The target is cell division protein ZapA from Syntrophomonadaceae.

Target sequence: MDRKSSQNINKVAVEIFNQVYIVKGTENIEYIEMLAAYVDRRMRMIEQRNHSLSVTKVAVLTALNLADEMNKLQEDYDDLVKALEEEKRNRTV

Starting minibinder sequence: SPEDDELRRLAQIAAEAAIRLGKKNGSPEMPDLKLATLIAVEIFKAAANGGAKDPGPVIDLDALVRLIQ

In silico complex, binder last:
Amino acid sequence: MDRKSSQNINKVAVEIFNQVYIVKGTENIEYIEMLAAYVDRRMRMIEQRNHSLSVTKVAVLTALNLADEMNKLQEDYDDLVKALEEEKRNRTV
Amino acid sequence: SPEDDELRRLAQIAAEAAIRLGKKNGSPEMPDLKLATLIAVEIFKAAANGGAKDPGPVIDLDALVRLIQ
Repeated sequence: MDRKSSQNINKVAVEIFNQVYIVKGTENIEYIEMLAAYVDRRMRMIEQRNHSLSVTKVAVLTALNLADEMNKLQEDYDDLVKALEEEKRNRTV
Repeated sequence: SPEDDELRRLAQIAAEAAIRLGKKNGSPEMPDLKLATLIAVEIFKAAANGGAKDPGPVIDLDALVRLIQ
């Protein structure tokens, strides 16, 4: 039976980098768990490159790495859209 | 401390980048990266502010989603 009469606020306990957090929100539980696992994996990748980093340093470096990746993806997306729009104008078809 | 202040500035830079990019209509795969970036900043804040208690720090995902809409 589907429940569409109200949005439910989920409170999901997740473990990220050896610490438990409560993530709350209306997003799907499986999506919340996927986001947490992704952040955990990215933090562990940073830690693997330098085992001496504190949790605060691992977290901020992870955030900076993700932000840098986002900027590069946005640039690639913008370049692709521009190229497709220029191709369309040049063809007249 | 000066080091702690620098780490806070770096976390703020990452969060601001995610927020600015979140308000653009970008790649369809970008929302997960924006939210992951903001979650990493929340983890930094929790660790910098003396660590977790039982059951642990709360991350309000709906608030983060609103920041990137």

Nothing here is measured experimentally; all structures and binding effects are computational predictions.

Trial 1. Summary for binder mutation Met30Phe: a neutral change in predicted binding relative to the parent, meaning the best design so far, here the starting sequence. Met30, in helix 2, lies against target Met70, Leu73 and Gln74, whereas the phenylalanine reaches only Leu73. Nearby, binder Ala18 loses target Met70, and binder Ser27 trades its contact with target Tyr77 for a hydrogen bond to Gln74. The gains and losses may roughly cancel. The parent is kept.

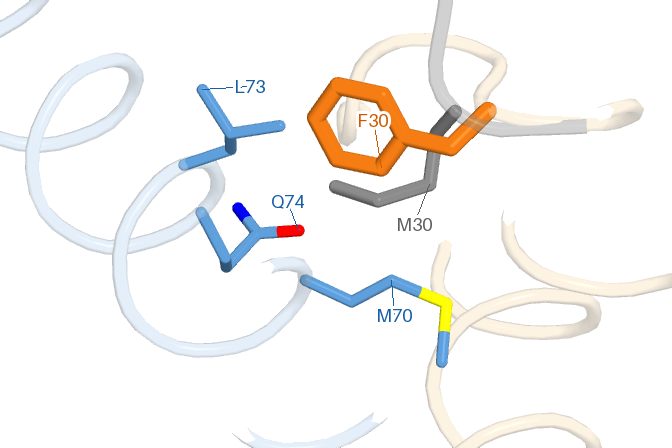
Met30Phe with target Met70, Leu73 and Gln74, showing the old side chain in gray, the new one in orange and target residues in blue. Each close-up shows one of several predicted models, with close polar atoms joined by dashes; the text follows the consensus of the predictions, so the two can differ.

Trial 2. Val58Pro in the binder is expected to leave affinity for the target intact. Val58 sits in the binder's short strand and touches target Lys24; proline keeps that contact and adds Ile22. Its binder neighbor Pro57, however, loses both its packing against target Tyr21 and its backbone hydrogen bond with Ile22. This end of the strand seems to tolerate some rearrangement. The mutation is not carried forward.

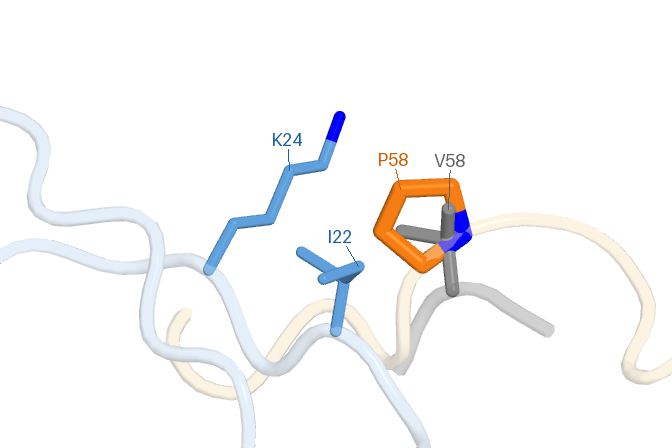
Val58Pro beside target Ile22 and Lys24.

Trial 3. Binding to the target under Pro57Lys is predicted to be preserved. At this loop position just before the binder's strand, lysine does what proline does, resting against target Tyr21 and forming a backbone hydrogen bond with Ile22. The bond needs no particular side chain, and the aliphatic stem of lysine can plausibly stand in for the proline ring. The parent is unchanged.

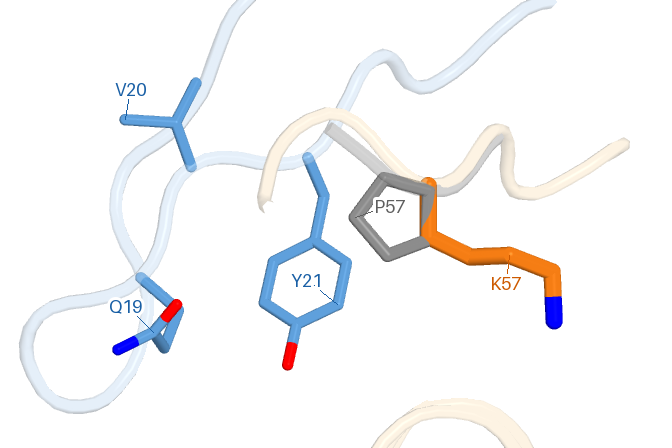
Pro57Lys with target Gln19, Val20 and Tyr21.

Trial 4. As a result of Ala52Asp, predicted affinity toward the target is neither gained nor lost. Ala52, in a binder loop, only grazes target Gln19, and the aspartate makes no lasting contact. The new charge probably faces solvent, where it has little effect on the interface. The parent stays.

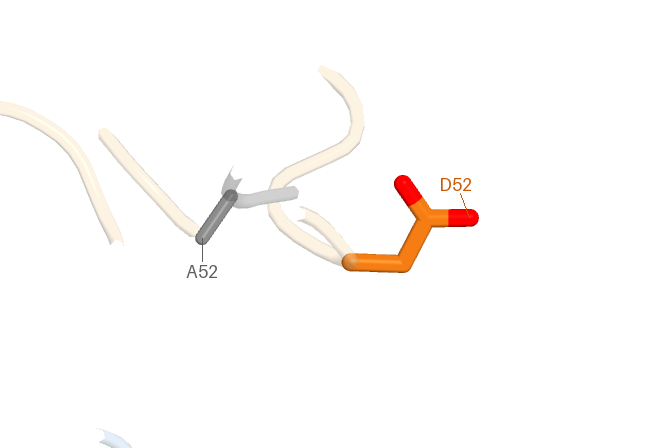
Ala52Asp, with the old binder laid onto the new pose and no target residue near enough to draw.

Trial 5. Summary for Pro55Glu: a neutral change in computed binding. Neither proline nor glutamate holds a contact with the target from this binder loop. Replacing proline frees the backbone, and glutamate adds a negative charge, but neither change appears to matter at a position that does not engage ZapA. The mutation is set aside.

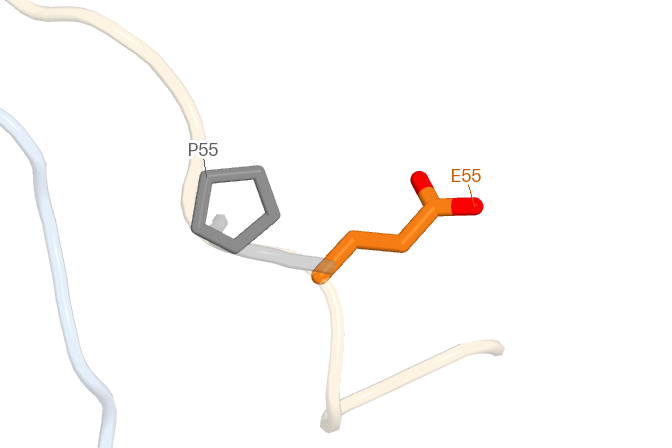
Pro55Glu, with the old binder superimposed on the new pose and no target residue within drawing range.

Trial 6. Ile59Tyr in the binder is expected to lower affinity for the target sharply. In the parent, Ile59 sets its side chain against target Tyr21 and Val23 while its backbone hydrogen-bonds with Ile22 and Lys24, pairing the binder's strand with the target's. The tyrosine variant yields no reliable bound structure, so its contacts cannot be read. A likely explanation is that compact, beta-branched isoleucine suits both the strand and the available space, while a long ring with a polar tip disrupts the pairing. The parent keeps Ile59.

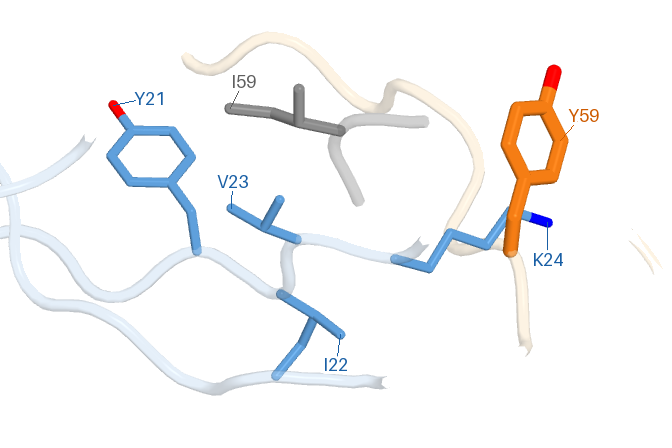
Ile59Tyr, with the variant laid onto the parent's pose beside target Tyr21, Ile22, Val23 and Lys24.

Trial 7. Binding to the target under Leu7Glu is modelled as preserved. Leu7, in binder helix 1, leans on target Lys57, and glutamate replaces that packing with a salt bridge to the same residue. Lysine offers both a hydrocarbon stem and a charged tip, and the two ways of engaging it seem about equally useful here. The parent is retained.

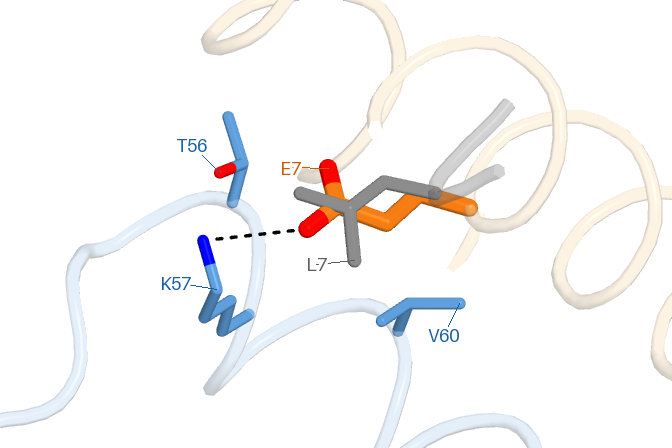
Leu7Glu near target Thr56, Lys57 and Val60.

Trial 8. As a result of Leu61Ile, predicted affinity is essentially unchanged. Leu61, in binder helix 3, nestles among target Val23, Glu27, Ile32 and Leu35 and makes a backbone hydrogen bond with Lys24. Isoleucine keeps all of this except the Leu35 contact. Elsewhere, hydrogen bonds appear from binder Asn25 to target Gln74 and from binder Gly56 to target Val20. The site apparently accepts either branched hydrophobic shape, and the parent stays as it is.

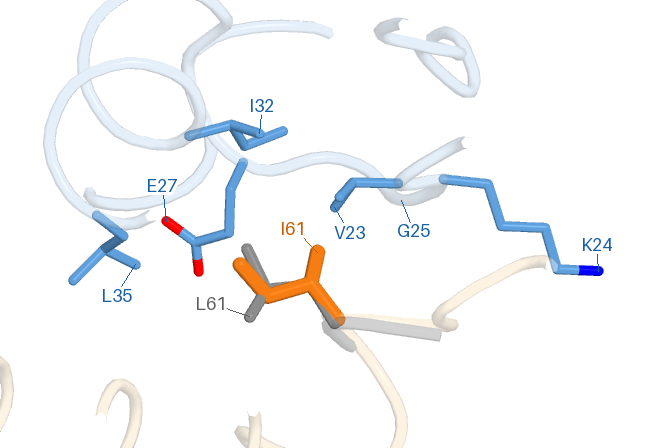
Leu61Ile among target Val23, Lys24, Gly25, Glu27, Ile32 and Leu35.

Trial 9. Summary for Ile43Tyr: a large predicted setback. Ile43 projects from binder helix 2 into a hydrophobic pocket formed by target Ile16, Tyr21, Met43 and Ala59, where the target's strands meet its helices. With tyrosine, the binder cannot be placed on the target with any certainty. The pocket is probably too tight for the ring and may leave the hydroxyl buried without a partner. The mutation is dropped.

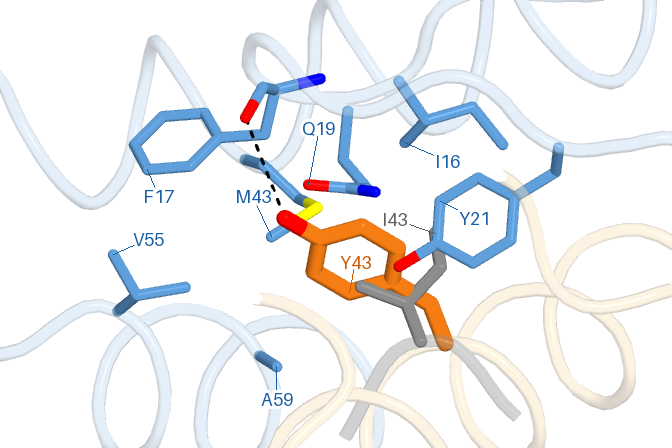
Ile43Tyr with surrounding target residues, including Ile16, Tyr21, Met43 and Ala59.

Trial 10. Leu7Lys in the binder is expected to lower affinity for the target greatly. This helix 1 position no longer rests on target Lys57, and the new lysine ends up close to the like charge of target Arg91. The losses run along the helix: binder Glu3 gives up its salt bridge with target Lys57, and binder Leu10 and Ala14 separate from target Leu64 and Ala63, respectively. Since leucine and glutamate fare alike here, positive charge is a more likely cause than lost hydrophobicity. The parent keeps Leu7.

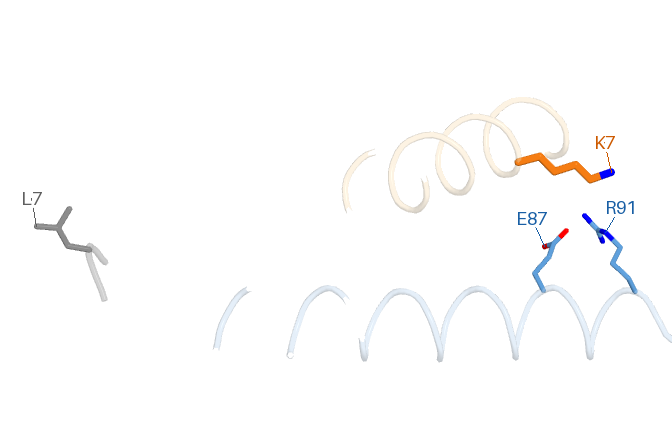
Leu7Lys near target Glu87 and Arg91, with the old binder laid onto the new pose.

Trial 11. Binding to the target under Thr37Gln is predicted to be impaired. Thr37, in binder helix 2, fits against target Ala63 and Met70. Glutamine keeps both and reaches Leu66, but the binder shifts on the target. Its loop gains contacts with target Gln19 and Val20, while its helix 1 loses the salt bridge and packing at target Lys57, along with the contact from binder Leu10 to target Leu64. The longer side chain may act as a wedge between closely fitted helices. The parent is kept.

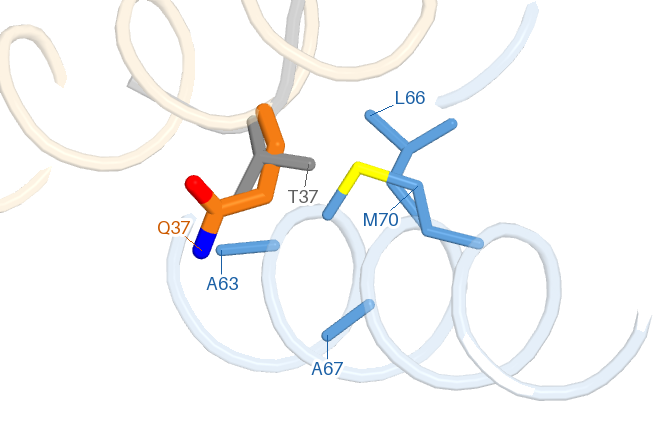
Thr37Gln facing target Ala63, Leu66, Ala67 and Met70.

Trial 12. As a result of Phe44Met, predicted affinity toward the target falls. Phe44, in binder helix 2, covers target Thr56 and Val60; methionine touches both and adds Ala59. Other contacts are exchanged, with a backbone hydrogen bond forming at target Val20 and one breaking at Ile22. The contacts alone do not explain the decline, though a broad, rigid ring may fill this surface better than a flexible chain. Phe44 remains in the parent.

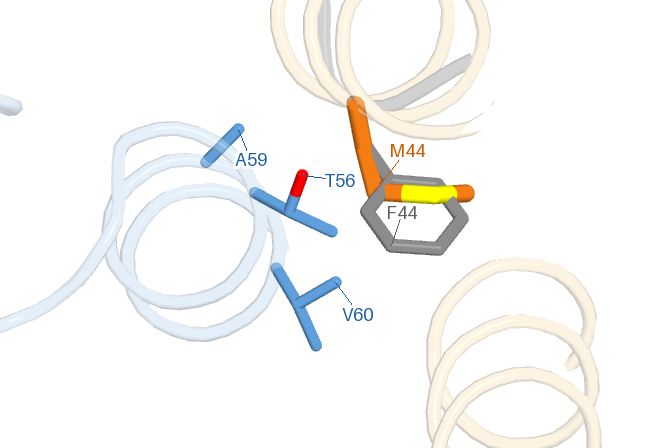
Phe44Met against target Thr56, Ala59 and Val60.

Trial 13. Summary for Ser27Glu: a setback in modelled binding. Ser27, in the loop leading into binder helix 2, touches target Tyr77. Glutamate finds no stable partner, and binder Leu21 also loses target Asn71. The Tyr77 contact disappears in several neutral variants too, so its loss is unlikely to be the whole cause. Serine may help shape the turn into the helix in a way that glutamate cannot. The parent is unchanged.

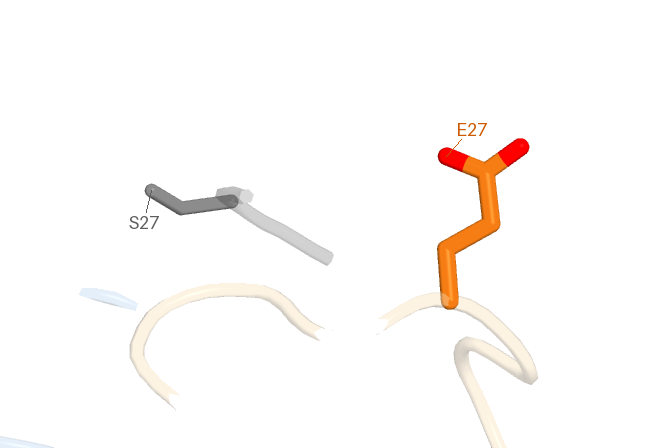
Ser27Glu, with the old binder overlaid on the new pose and no target residue close enough to show.

Trial 14. Leu10Ser in the binder is expected to leave affinity for the target about where it is. Leu10, in helix 1, makes hydrophobic contact with target Val60 and Leu64, which serine only brushes. Farther away, binder Lys53 and Gly56 gain hydrogen bonds to target Gln19 and Val20, while binder Pro57 loses its bond to target Ile22. Either the leucine contributes little or these adjustments offset its removal. The mutation is not adopted.

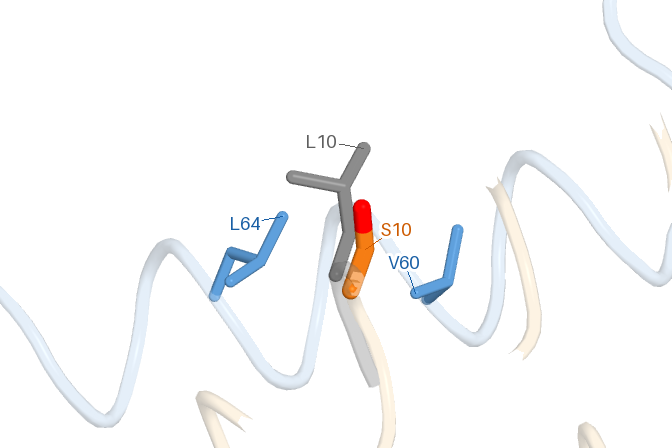
Leu10Ser opposite target Val60 and Leu64.

Trial 15. Binding to the target under Pro31Arg is predicted to be greatly improved. Pro31, early in binder helix 2, has no persistent contact with the target. Arginine reaches across to form a salt bridge with target Glu27 and a hydrogen bond with target Tyr31. Meanwhile, binder Asn25 replaces Ser27 against target Tyr77, and binder Leu33 loses target Tyr38. The gain plausibly comes from a long, positively charged side chain meeting both an acid and a hydrogen-bond partner, although removing proline may also help the helix. This variant becomes the parent.

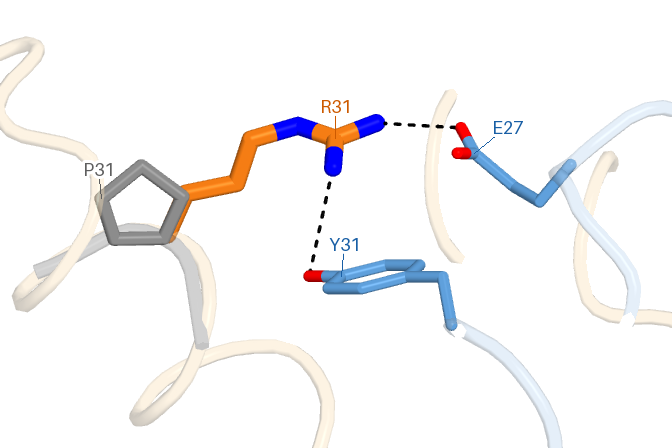
Pro31Arg with target Glu27 and Tyr31.

Trial 16. As a result of Lys34Ala, made on the parent carrying Arg31, predicted affinity toward the target is gained. Both lysine and alanine touch target Met70 from binder helix 2, so the differences lie around them. Binder Lys24 now contacts target Gln74, binder Asn25 hydrogen-bonds to the same glutamine, and binder Glu29 meets target Leu73. In exchange, binder Ala18, Asn25 and Met30 lose target Met70, Tyr77 and Gln74, respectively. A small, helix-favoring side chain may let this region settle better, and it removes a charge from beside a nonpolar surface. The mutation is carried forward.

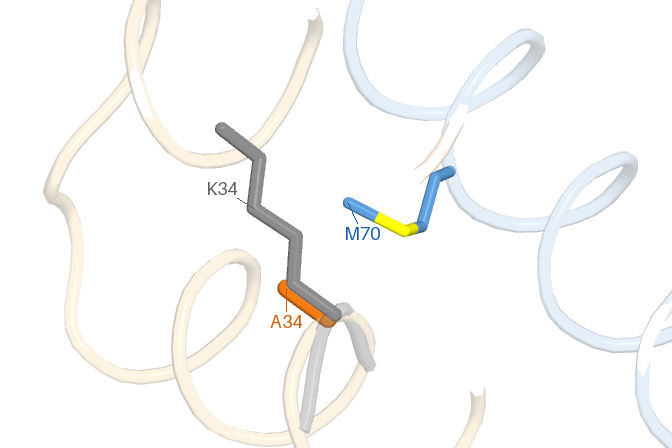
Lys34Ala next to target Met70.

The best design overall is Pro31Arg/Lys34Ala, which has a confidently modelled interface and is predicted to bind far better than the starting design.

Final sequence: SPEDDELRRLAQIAAEAAIRLGKKNGSPEMRDLALATLIAVEIFKAAANGGAKDPGPVIDLDALVRLIQ

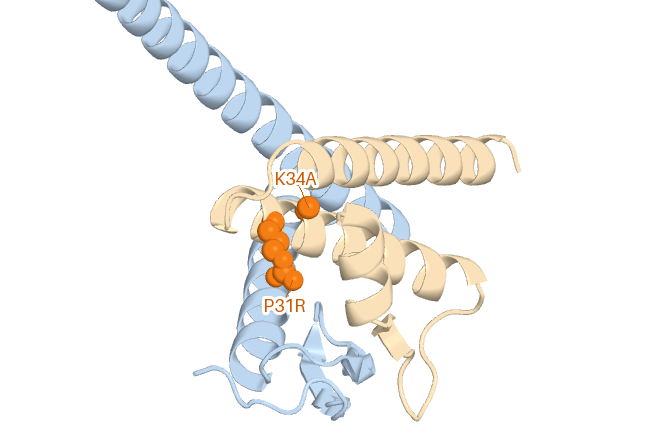
The whole final complex, with the target in pale blue, the binder in pale orange and the side chains changed by Pro31Arg/Lys34Ala as orange spheres.

The predictions favor a binder that lays a largely hydrophobic helix along ZapA's helices and pairs a short strand with the target backbone at Ile22 and Lys24. Binder positions 43 and 59 appear central to this arrangement, and both do far better with compact, branched isoleucine than with tyrosine. Along binder helix 2, the preference is for aromatic phenylalanine over methionine at 44, short threonine over glutamine at 37, and small alanine over lysine at 34. The largest predicted gain comes from arginine at binder position 31, within reach of target Glu27 and Tyr31.

There is more freedom elsewhere in the binder. Position 61 accepts leucine or isoleucine, position 7 accepts leucine or glutamate opposite target Lys57, and the single substitutions tried at 10, 30, 52, 55, 57 and 58 make little computed difference. The predictions argue against bulky rings at 43 and 59, a positive charge at 7, and glutamate in place of the small loop serine at 27. They also caution against choosing a side chain just because it touches more of the target, since binder Gln37 and Met44 both do so and both weaken predicted binding.